# Antibody variants against Pkn1

The target is the PilZ domain of the serine/threonine-protein kinase Pkn1 from Myxococcus xanthus.

Target sequence: LVEVPVQVVLRPGESPVRLRGSGLSRGGLFLHGGRVLPPLCSRLPVVLELASGPLSVMCEVVRVVPPAQARVWGMPTGFGVQFVEATAVLKAAVDALLQ

Starting Fv, numbered sequentially along each chain: VH: QVQLVQSGAEVKKPGSSVKVSCKASGGTYSTYIISWVRQAPGQGLEYLGEVDIDYGMPNYNKKFKGRVTITADKSTSTAYMELSSLRSEDTAVYYCARSDFGPDGDTIPLAYWGQGTMVTVSS VL: DVVMTQSPLSLPVTLGQPASISCRSSQSLLDSDGDNALNWFQQRPGQSPRRLIYKASNRSSGVPDRFSGSGSGTDFTLKISRVEAEDVGVYYCMQSLQFPDTFGQGTKLEIK

Folding the sequences together gives this model.
């Protein structure tokens, strides 16, 4: 599985935080932890920290794994996101990492 | 600056119930766990269960199945633990404790502790 | 449930001397990220417990550097390099890999 660090603003008006991203695909990734889990269906810009440089993409939250649920499901705390509209640059960058 | 303040001491009869509150204040997290741990006089620590303060999802130690109920009120940042069908061996100090997050965002347990609530069960 | 076994249960120590407490789990505490879900707590007389160490070796904020944790898998150690009077109390290990979290029996550290 491909892991990518990201920068994201979890609450409007707060400073970006750096999270570990895992399971990167053409459609999205899972973001580990976070001091605040964003609401399901919310949208937030995510900056992927790629070797080629930072790449910003709008994401939609499609999954939330709270801490107590994570403990009994054997999953990390965090949230899954889908890319809202993946640009050609994003698709190429993801394809390069997946190869 | 995280603080956990618990409700006061209780004296109860066998067969009754007790409900202990734990109000959390301070800190920047909203997705933390409040855990309940008890300590009988002169004894060690025993984990009862936990709840996500934001999501209200509890997990219970099966040793207390059917007797313990743990809930959360997000609007007041307060967790509650209720123990029913009390017996003399339930006499203990009941602590609440709160998780924190590590640098990579993973949950780190029992970072902050309340002052404890003495529950005495006697005839 | 994971069984946690501490030794010794009673630990008299001379001020200024090192102390060492052992904790063994009935199964490996390594998680999928390679971290050990092993925690150490101190309970001073008449006080609530205080977390000293998480993930086997990471000191919690405000914990003096004379406290250190080590070990992996099933065998863990808490060390105090130079015991001070304020270190009197009971020390507990706790696993947090598999719900419910479980504690060792406790080790009572006292000054002789």
């Amino acid at each position: 599985l491909v892991e990518v660090p990201v920068q994201v603003v979890l609450r409007p008006g707060e400073s970006p935080v750096r999270l570990r991203g895992s399971g990167l695909s053409r459609g999205g990734l899972f973001l580990h932890g976070g001091r605040v889990l964003p609401p399901l269906c919310s949208r937030l810009p995510v900056v992927l920290e790629l070797a080629s440089g930072p790449l910003s993409v709008m994401c939609e939250v499609v999954r939330v794994v709270p801490p107590a649920q994570a403990r009994v499901w054997g999953m990390p705390t965090g949230f899954g996101v889908q890319f809202v509209e993946a640009t050609a640059v994003l698709k190429a960058a993801v394809d390069a990492l997946l190869q | 600056q995280v603080q956990l303040v618990q409700s006061g001491a209780e004296v109860k009869k066998p067969g009754s119930s007790v409900k202990v509150s734990c109000k959390a204040s301070g800190g920047t997290y909203s997705t933390y766990i409040i855990s309940w741990v008890r300590q009988a006089p002169g004894q060690g620590l025993e984990y009862l269960g936990e709840v996500d303060i934001d999501y209200g999802m509890p997990n219970y130690n099966k040793k207390f199945k059917g007797r313990v109920t743990i809930t959360a009120d997000k609007s007041t940042s307060t967790a509650y633990m209720e123990l029913s069908s009390l017996r003399s061996e339930d006499t203990a100090v009941y602590y609440c404790a709160r998780s924190d997050f590590g640098p990579d965002g993973d949950t780190i347990p029992l970072a902050y502790w309340g002052q404890g609530t003495m529950v005495t069960v006697s005839s | 449930d994971v069984v946690m076994t501490q030794s010794p249960l009673s630990l008299p120590v001379t001020l200024g001397q090192p102390a060492s407490i052992s904790c063994r789990s009935s199964q490996s505490l390594l998680d999928s990220d390679g971290d050990n879900a092993l925690n150490w707590f101190q309970q001073r007389p008449g006080q609530s417990p205080r977390r000293l160490i998480y993930k086997a070796s990471n000191r919690s904020s405000g914990v003096p550097d004379r406290f250190s944790g080590s070990g992996s898998g099933t065998d863990f150690t808490l060390k105090i390099s130079r015991v001070e009077a304020e270190d009197v109390g009971v020390y507990y290990c706790m696993q947090s890999l598999q719900f419910p979290d479980t504690f060792g029996q406790g080790t009572k550290l006292e000054i002789k």

Every structure and binding outcome here is a computed prediction, with no measurement behind it.

## Trial 1: heavy-chain Y29F

Under heavy-chain Y29F, in CDR-H1, the predicted interface probably becomes weaker, so the starting design remains the parent. The tyrosine lies against target R35 and hydrogen-bonds to it. Phenylalanine lies against target R11 instead, bonding to it through the backbone, and heavy-chain T31 also loses its bond to the R35 backbone. The hydroxyl may help keep an aromatic ring here directed toward R35.

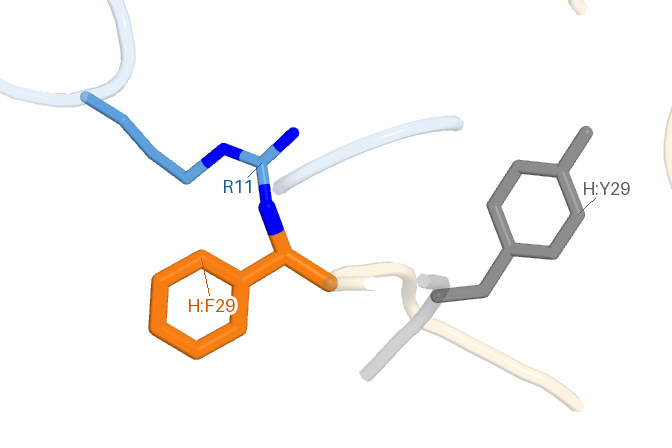
Heavy-chain Y29F near target R11, with the parent overlaid on the new pose, the old side chain gray, the new one orange and the target blue. Here and below, any dashes link polar atoms that lie close in one sampled model; the text follows the consensus of the predictions, so the two can differ.

## Trial 2: heavy-chain T31E

For heavy-chain T31E, the computed verdict is detrimental, and threonine stays. In the parent, this CDR-H1 residue hydrogen-bonds to the backbone of target R35 and touches target P67. The variant cannot be placed reliably, so we can only infer that a long, charged glutamate is a poor substitute for a short side chain working so close to the target backbone.

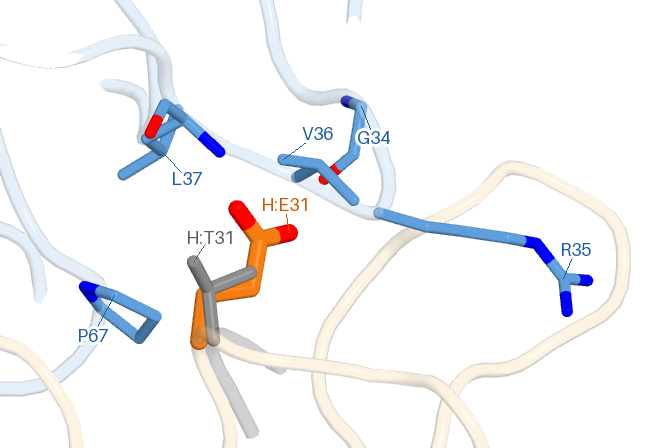
Heavy-chain T31E with target G34, R35, V36, L37 and P67.

## Trial 3: heavy-chain T28K

With heavy-chain T28K, the complex is predicted to form about as readily as before, and the mutation is not kept. Neither residue makes a lasting target contact from this CDR-H1 position, which probably explains why the added length and charge matter so little.

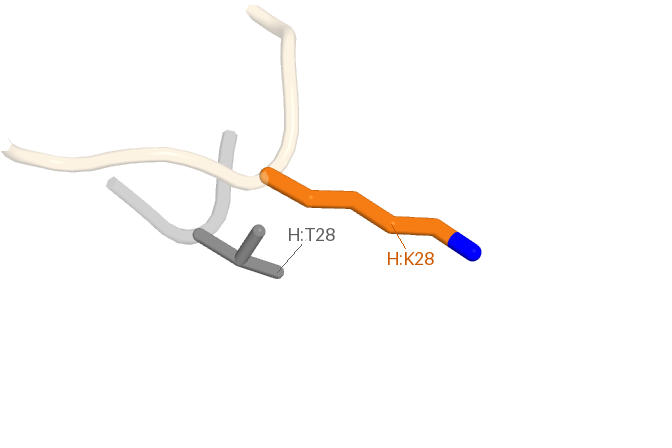
Heavy-chain T28K, with no target residue near enough to show.

## Trial 4: heavy-chain P103D

The modelled interface of heavy-chain P103D is better than the parent's, and this variant becomes the new parent. The CDR-H3 proline has no consistent contact, whereas aspartate rests against target V17 and R35. A negative charge should suit the neighbourhood of an arginine, although no salt bridge appears. Removing the proline ring may also let the loop settle closer to the target.

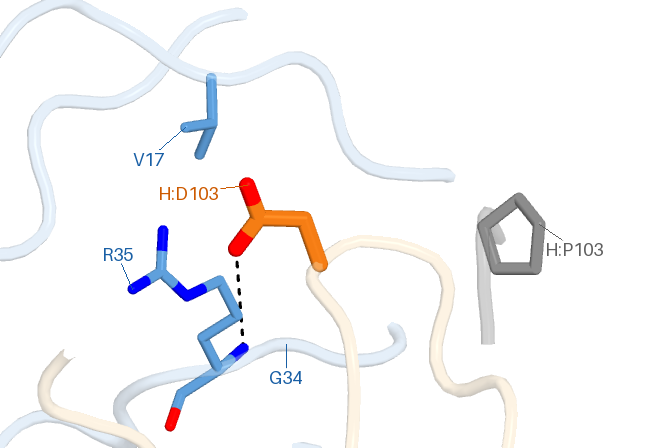
Heavy-chain P103D beside target V17, G34 and R35, with the parent overlaid on the new pose.

## Trial 5: light-chain F99L

The light-chain F99L variant is expected to bind about equally well, so the parent stands. In CDR-L3, phenylalanine covers the target's helical residues R71 and V72, while leucine reaches only R71. Meanwhile heavy-chain Y29 trades target R11 and V36 for R35, so gains and losses may cancel.

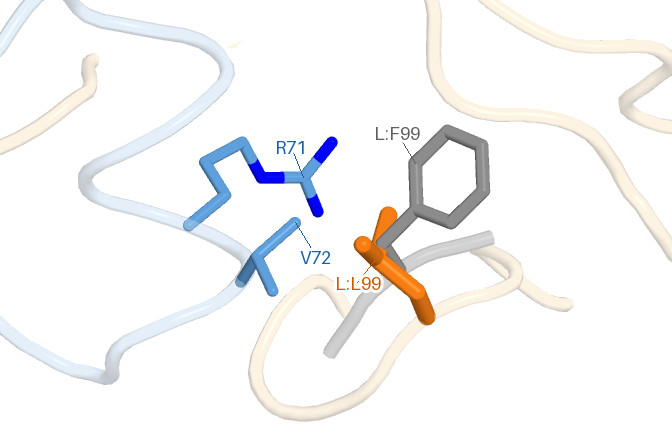
Light-chain F99L beside target R71 and V72.

## Trial 6: heavy-chain I33L

Heavy-chain I33L leaves the predicted hold on the target slightly tighter and is carried forward. Both isomers sit against target P67 and A68 from CDR-H1. Moving the side chain's branch point may refine the fit to this small nonpolar patch, but the contacts themselves do not explain the gain.

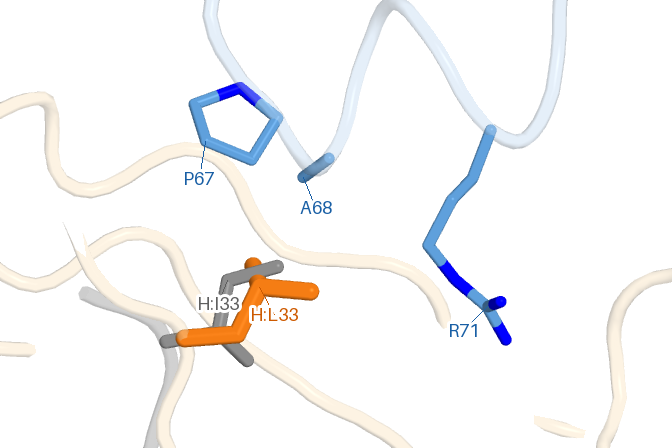
Heavy-chain I33L with target P67, A68 and R71.

## Trial 7: heavy-chain L110F/light-chain F99L

Under heavy-chain L110F/light-chain F99L, the computed interface becomes slightly stronger, and both mutations enter the parent. Heavy-chain position 110, in CDR-H3, has no stable target contact with either residue, and light-chain position 99 touches target R71 and V72 before and after.

The differences lie elsewhere: heavy-chain T31 now meets target L37 but loses its bond to the G34 backbone, and heavy-chain F101 reaches target T77. The loops may be resettling, though this trial alone cannot assign the gain to either mutation.

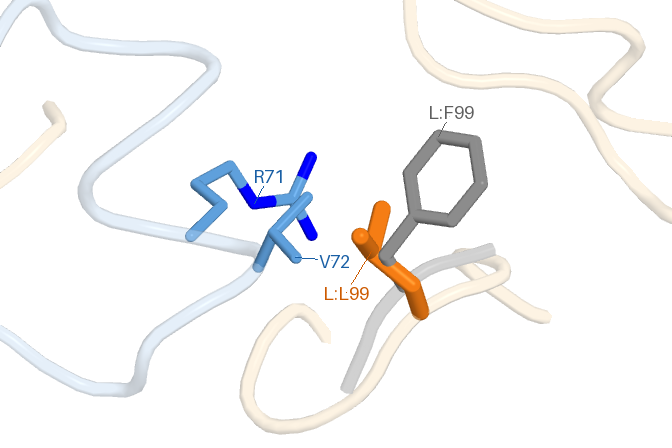
Light-chain F99L, one of the paired mutations, with target R71 and V72.

## Trial 8: heavy-chain Y29A/light-chain D101Y

For heavy-chain Y29A/light-chain D101Y, the predicted effect is severely detrimental, and the pair is dropped. In the parent, heavy-chain Y29 leans on target R35, and light-chain D101, in CDR-L3, forms a salt bridge with target R71. The mutations remove the ring from one contact and the charge from the other, and no dependable pose emerges. Either loss could be costly, and their shares cannot be separated.

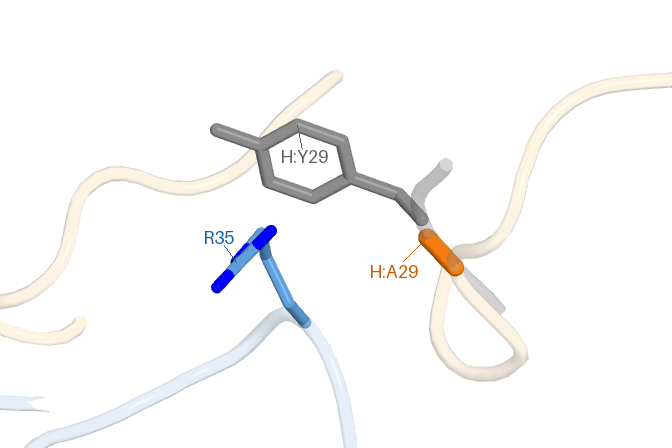
Heavy-chain Y29A, one of the paired mutations, with target R35.

## Trial 9: light-chain L99F

With the light-chain reversion L99F, the complex is predicted to form slightly less readily, so leucine stays. Leucine touches both target R71 and V72, but the restored phenylalanine touches only V72, and heavy-chain E50 also loses its packing against R71. Leucine thus seems to have a small advantage once heavy-chain L33 and F110 are present, although the two residues perform alike in trial 5.

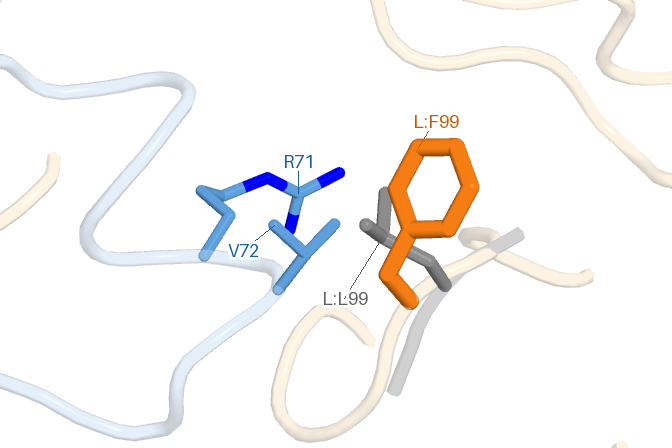
Light-chain L99F beside target R71 and V72.

## Trial 10: heavy-chain S99A

The modelled interface of heavy-chain S99A improves on the parent's, and the mutation is kept. Neither serine nor alanine steadily touches the target from this position at the base of CDR-H3, so the effect is presumably indirect, perhaps through loop packing.

Some packing against the target is lost, but CDR-H1 gains hydrogen bonds: from the heavy-chain T28 backbone to target R11, from heavy-chain Y29 to target R35, and from heavy-chain T31 to the backbone of target G34.

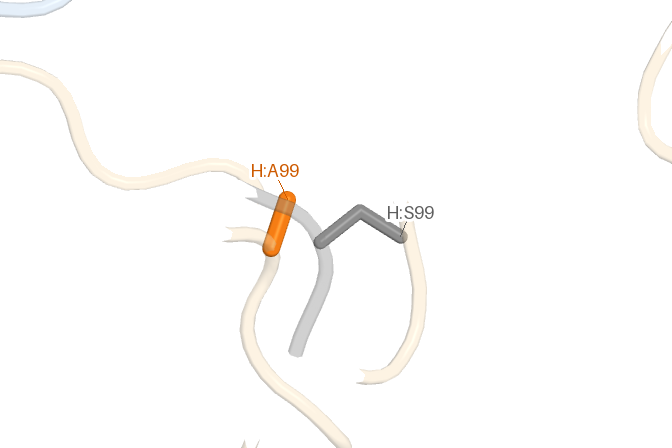
Heavy-chain S99A, with no target residue close enough to appear.

## Trial 11: heavy-chain Y29L/M57Y

The heavy-chain Y29L/M57Y variant is expected to bind about as well as the parent and is not adopted. Leucine at 29 still lies against target R35 but gives up the hydrogen bond. In CDR-H2, tyrosine at 57 keeps methionine's contact with target Q69 and adds P66, while the heavy-chain F101 backbone picks up a bond to target R35. The mutations may each be harmless, or one may offset the other.

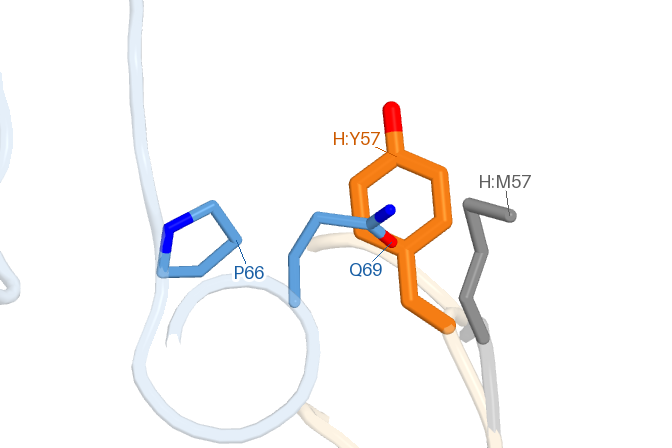
Heavy-chain M57Y, one of the paired mutations, with target P66 and Q69.

## Trial 12: heavy-chain D52W

Heavy-chain D52W leaves the predicted hold far looser, and aspartate is retained. This CDR-H2 residue fits against target P66, P67 and A68 and hydrogen-bonds to the A68 backbone. Aspartate suits the start of a helix, where backbone amides are exposed. Tryptophan cannot accept that bond and is probably too bulky, though the variant gives no trustworthy pose to inspect.

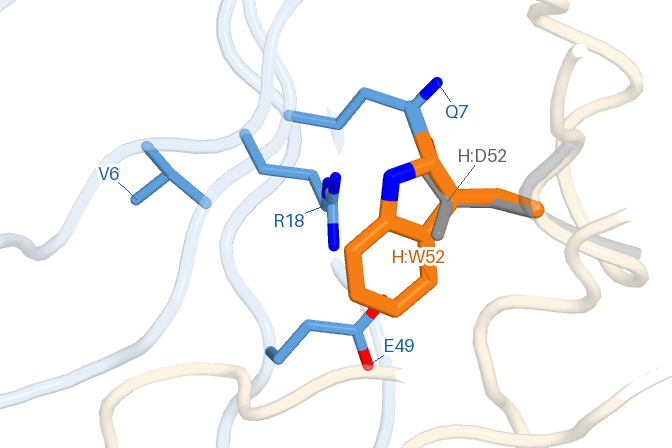
Heavy-chain D52W with target V6, Q7, R18 and E49, the parent overlaid on the new pose.

## Trial 13: light-chain L99Q

Under light-chain L99Q, the computed interface becomes weaker, so the parent is unchanged. Leucine rests on target R71, whereas glutamine only grazes R71 and V72. Together with the near equivalence of leucine and phenylalanine, this suggests that the position needs nonpolar surface more than an exact shape.

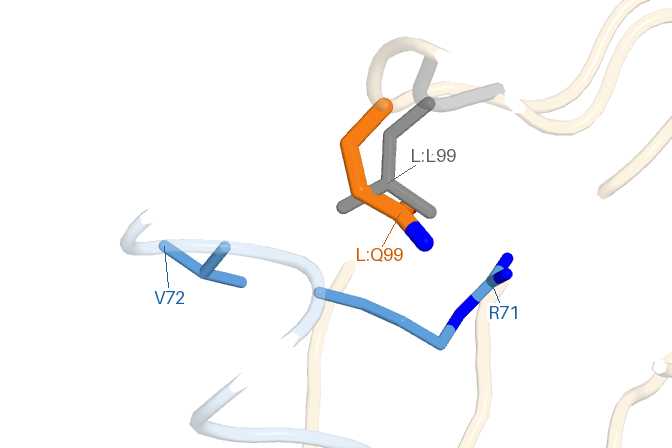
Light-chain L99Q beside target R71 and V72.

## Trial 14: heavy-chain S30D

For heavy-chain S30D, the computed verdict is unfavourable, and serine stays. The CDR-H1 aspartate preserves serine's backbone-to-backbone bond with target R35, and adds a salt bridge to target R11 and a contact with V36. However, heavy-chain Y29 and G102 both lose hydrogen bonds to R35. Disturbing that network may cost more than the salt bridge returns, but other contacts form too, so the explanation is uncertain.

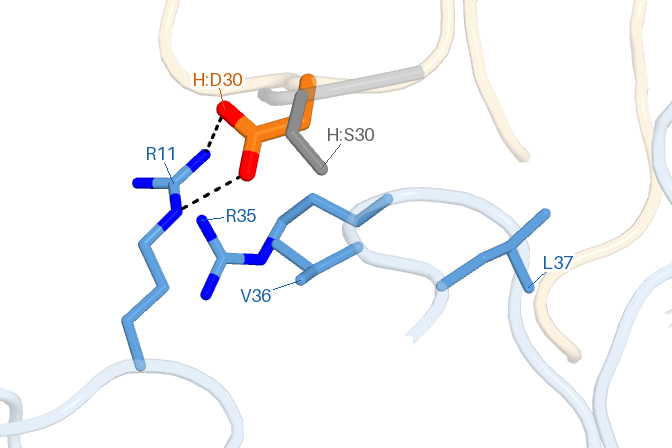
Heavy-chain S30D with target R11, R35, V36 and L37.

## Heavy-chain I33L/S99A/P103D/L110F with light-chain F99L

The best design overall is the variant from trial 10, which carries these five mutations. It is predicted to bind far better than the start, with moderate confidence in the modelled interface.

Final sequence: VH: QVQLVQSGAEVKKPGSSVKVSCKASGGTYSTYLISWVRQAPGQGLEYLGEVDIDYGMPNYNKKFKGRVTITADKSTSTAYMELSSLRSEDTAVYYCARADFGDDGDTIPFAYWGQGTMVTVSS VL: DVVMTQSPLSLPVTLGQPASISCRSSQSLLDSDGDNALNWFQQRPGQSPRRLIYKASNRSSGVPDRFSGSGSGTDFTLKISRVEAEDVGVYYCMQSLQLPDTFGQGTKLEIK

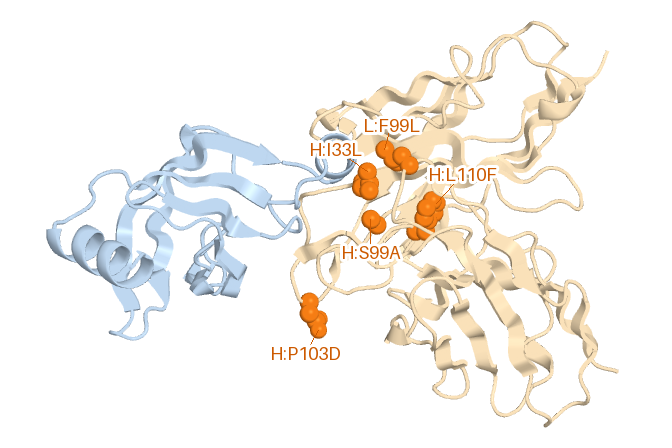
The whole final complex, with the target pale blue, the binder pale orange and side chains that differ from the start as orange spheres.

## What this target wants from a binder

The predictions favour a binder that holds two patches. The target's G34–R35 loop takes hydrogen bonds from the backbones of CDR-H1 and CDR-H3, along with a tyrosine at heavy-chain 29 and a short, polar threonine at heavy-chain 31. Nearby, aspartate is preferred to proline at heavy-chain 103, and alanine to serine at the supporting heavy-chain position 99.

Along target P66–V72, the models favour a small hydrogen-bond acceptor at heavy-chain 52 and nonpolar side chains at heavy-chain 33 and light-chain 99, with leucine narrowly ahead at both. Acidic heavy-chain E50 and light-chain D101 pair with target R71, although neither is tested alone.

The predictions argue against tryptophan at heavy-chain 52, the acidic replacements tried at heavy-chain 30 and 31, glutamine at light-chain 99, and losing heavy-chain Y29 and light-chain D101 together. They suggest weighing any new contact, even a salt bridge, against the existing bonds it displaces.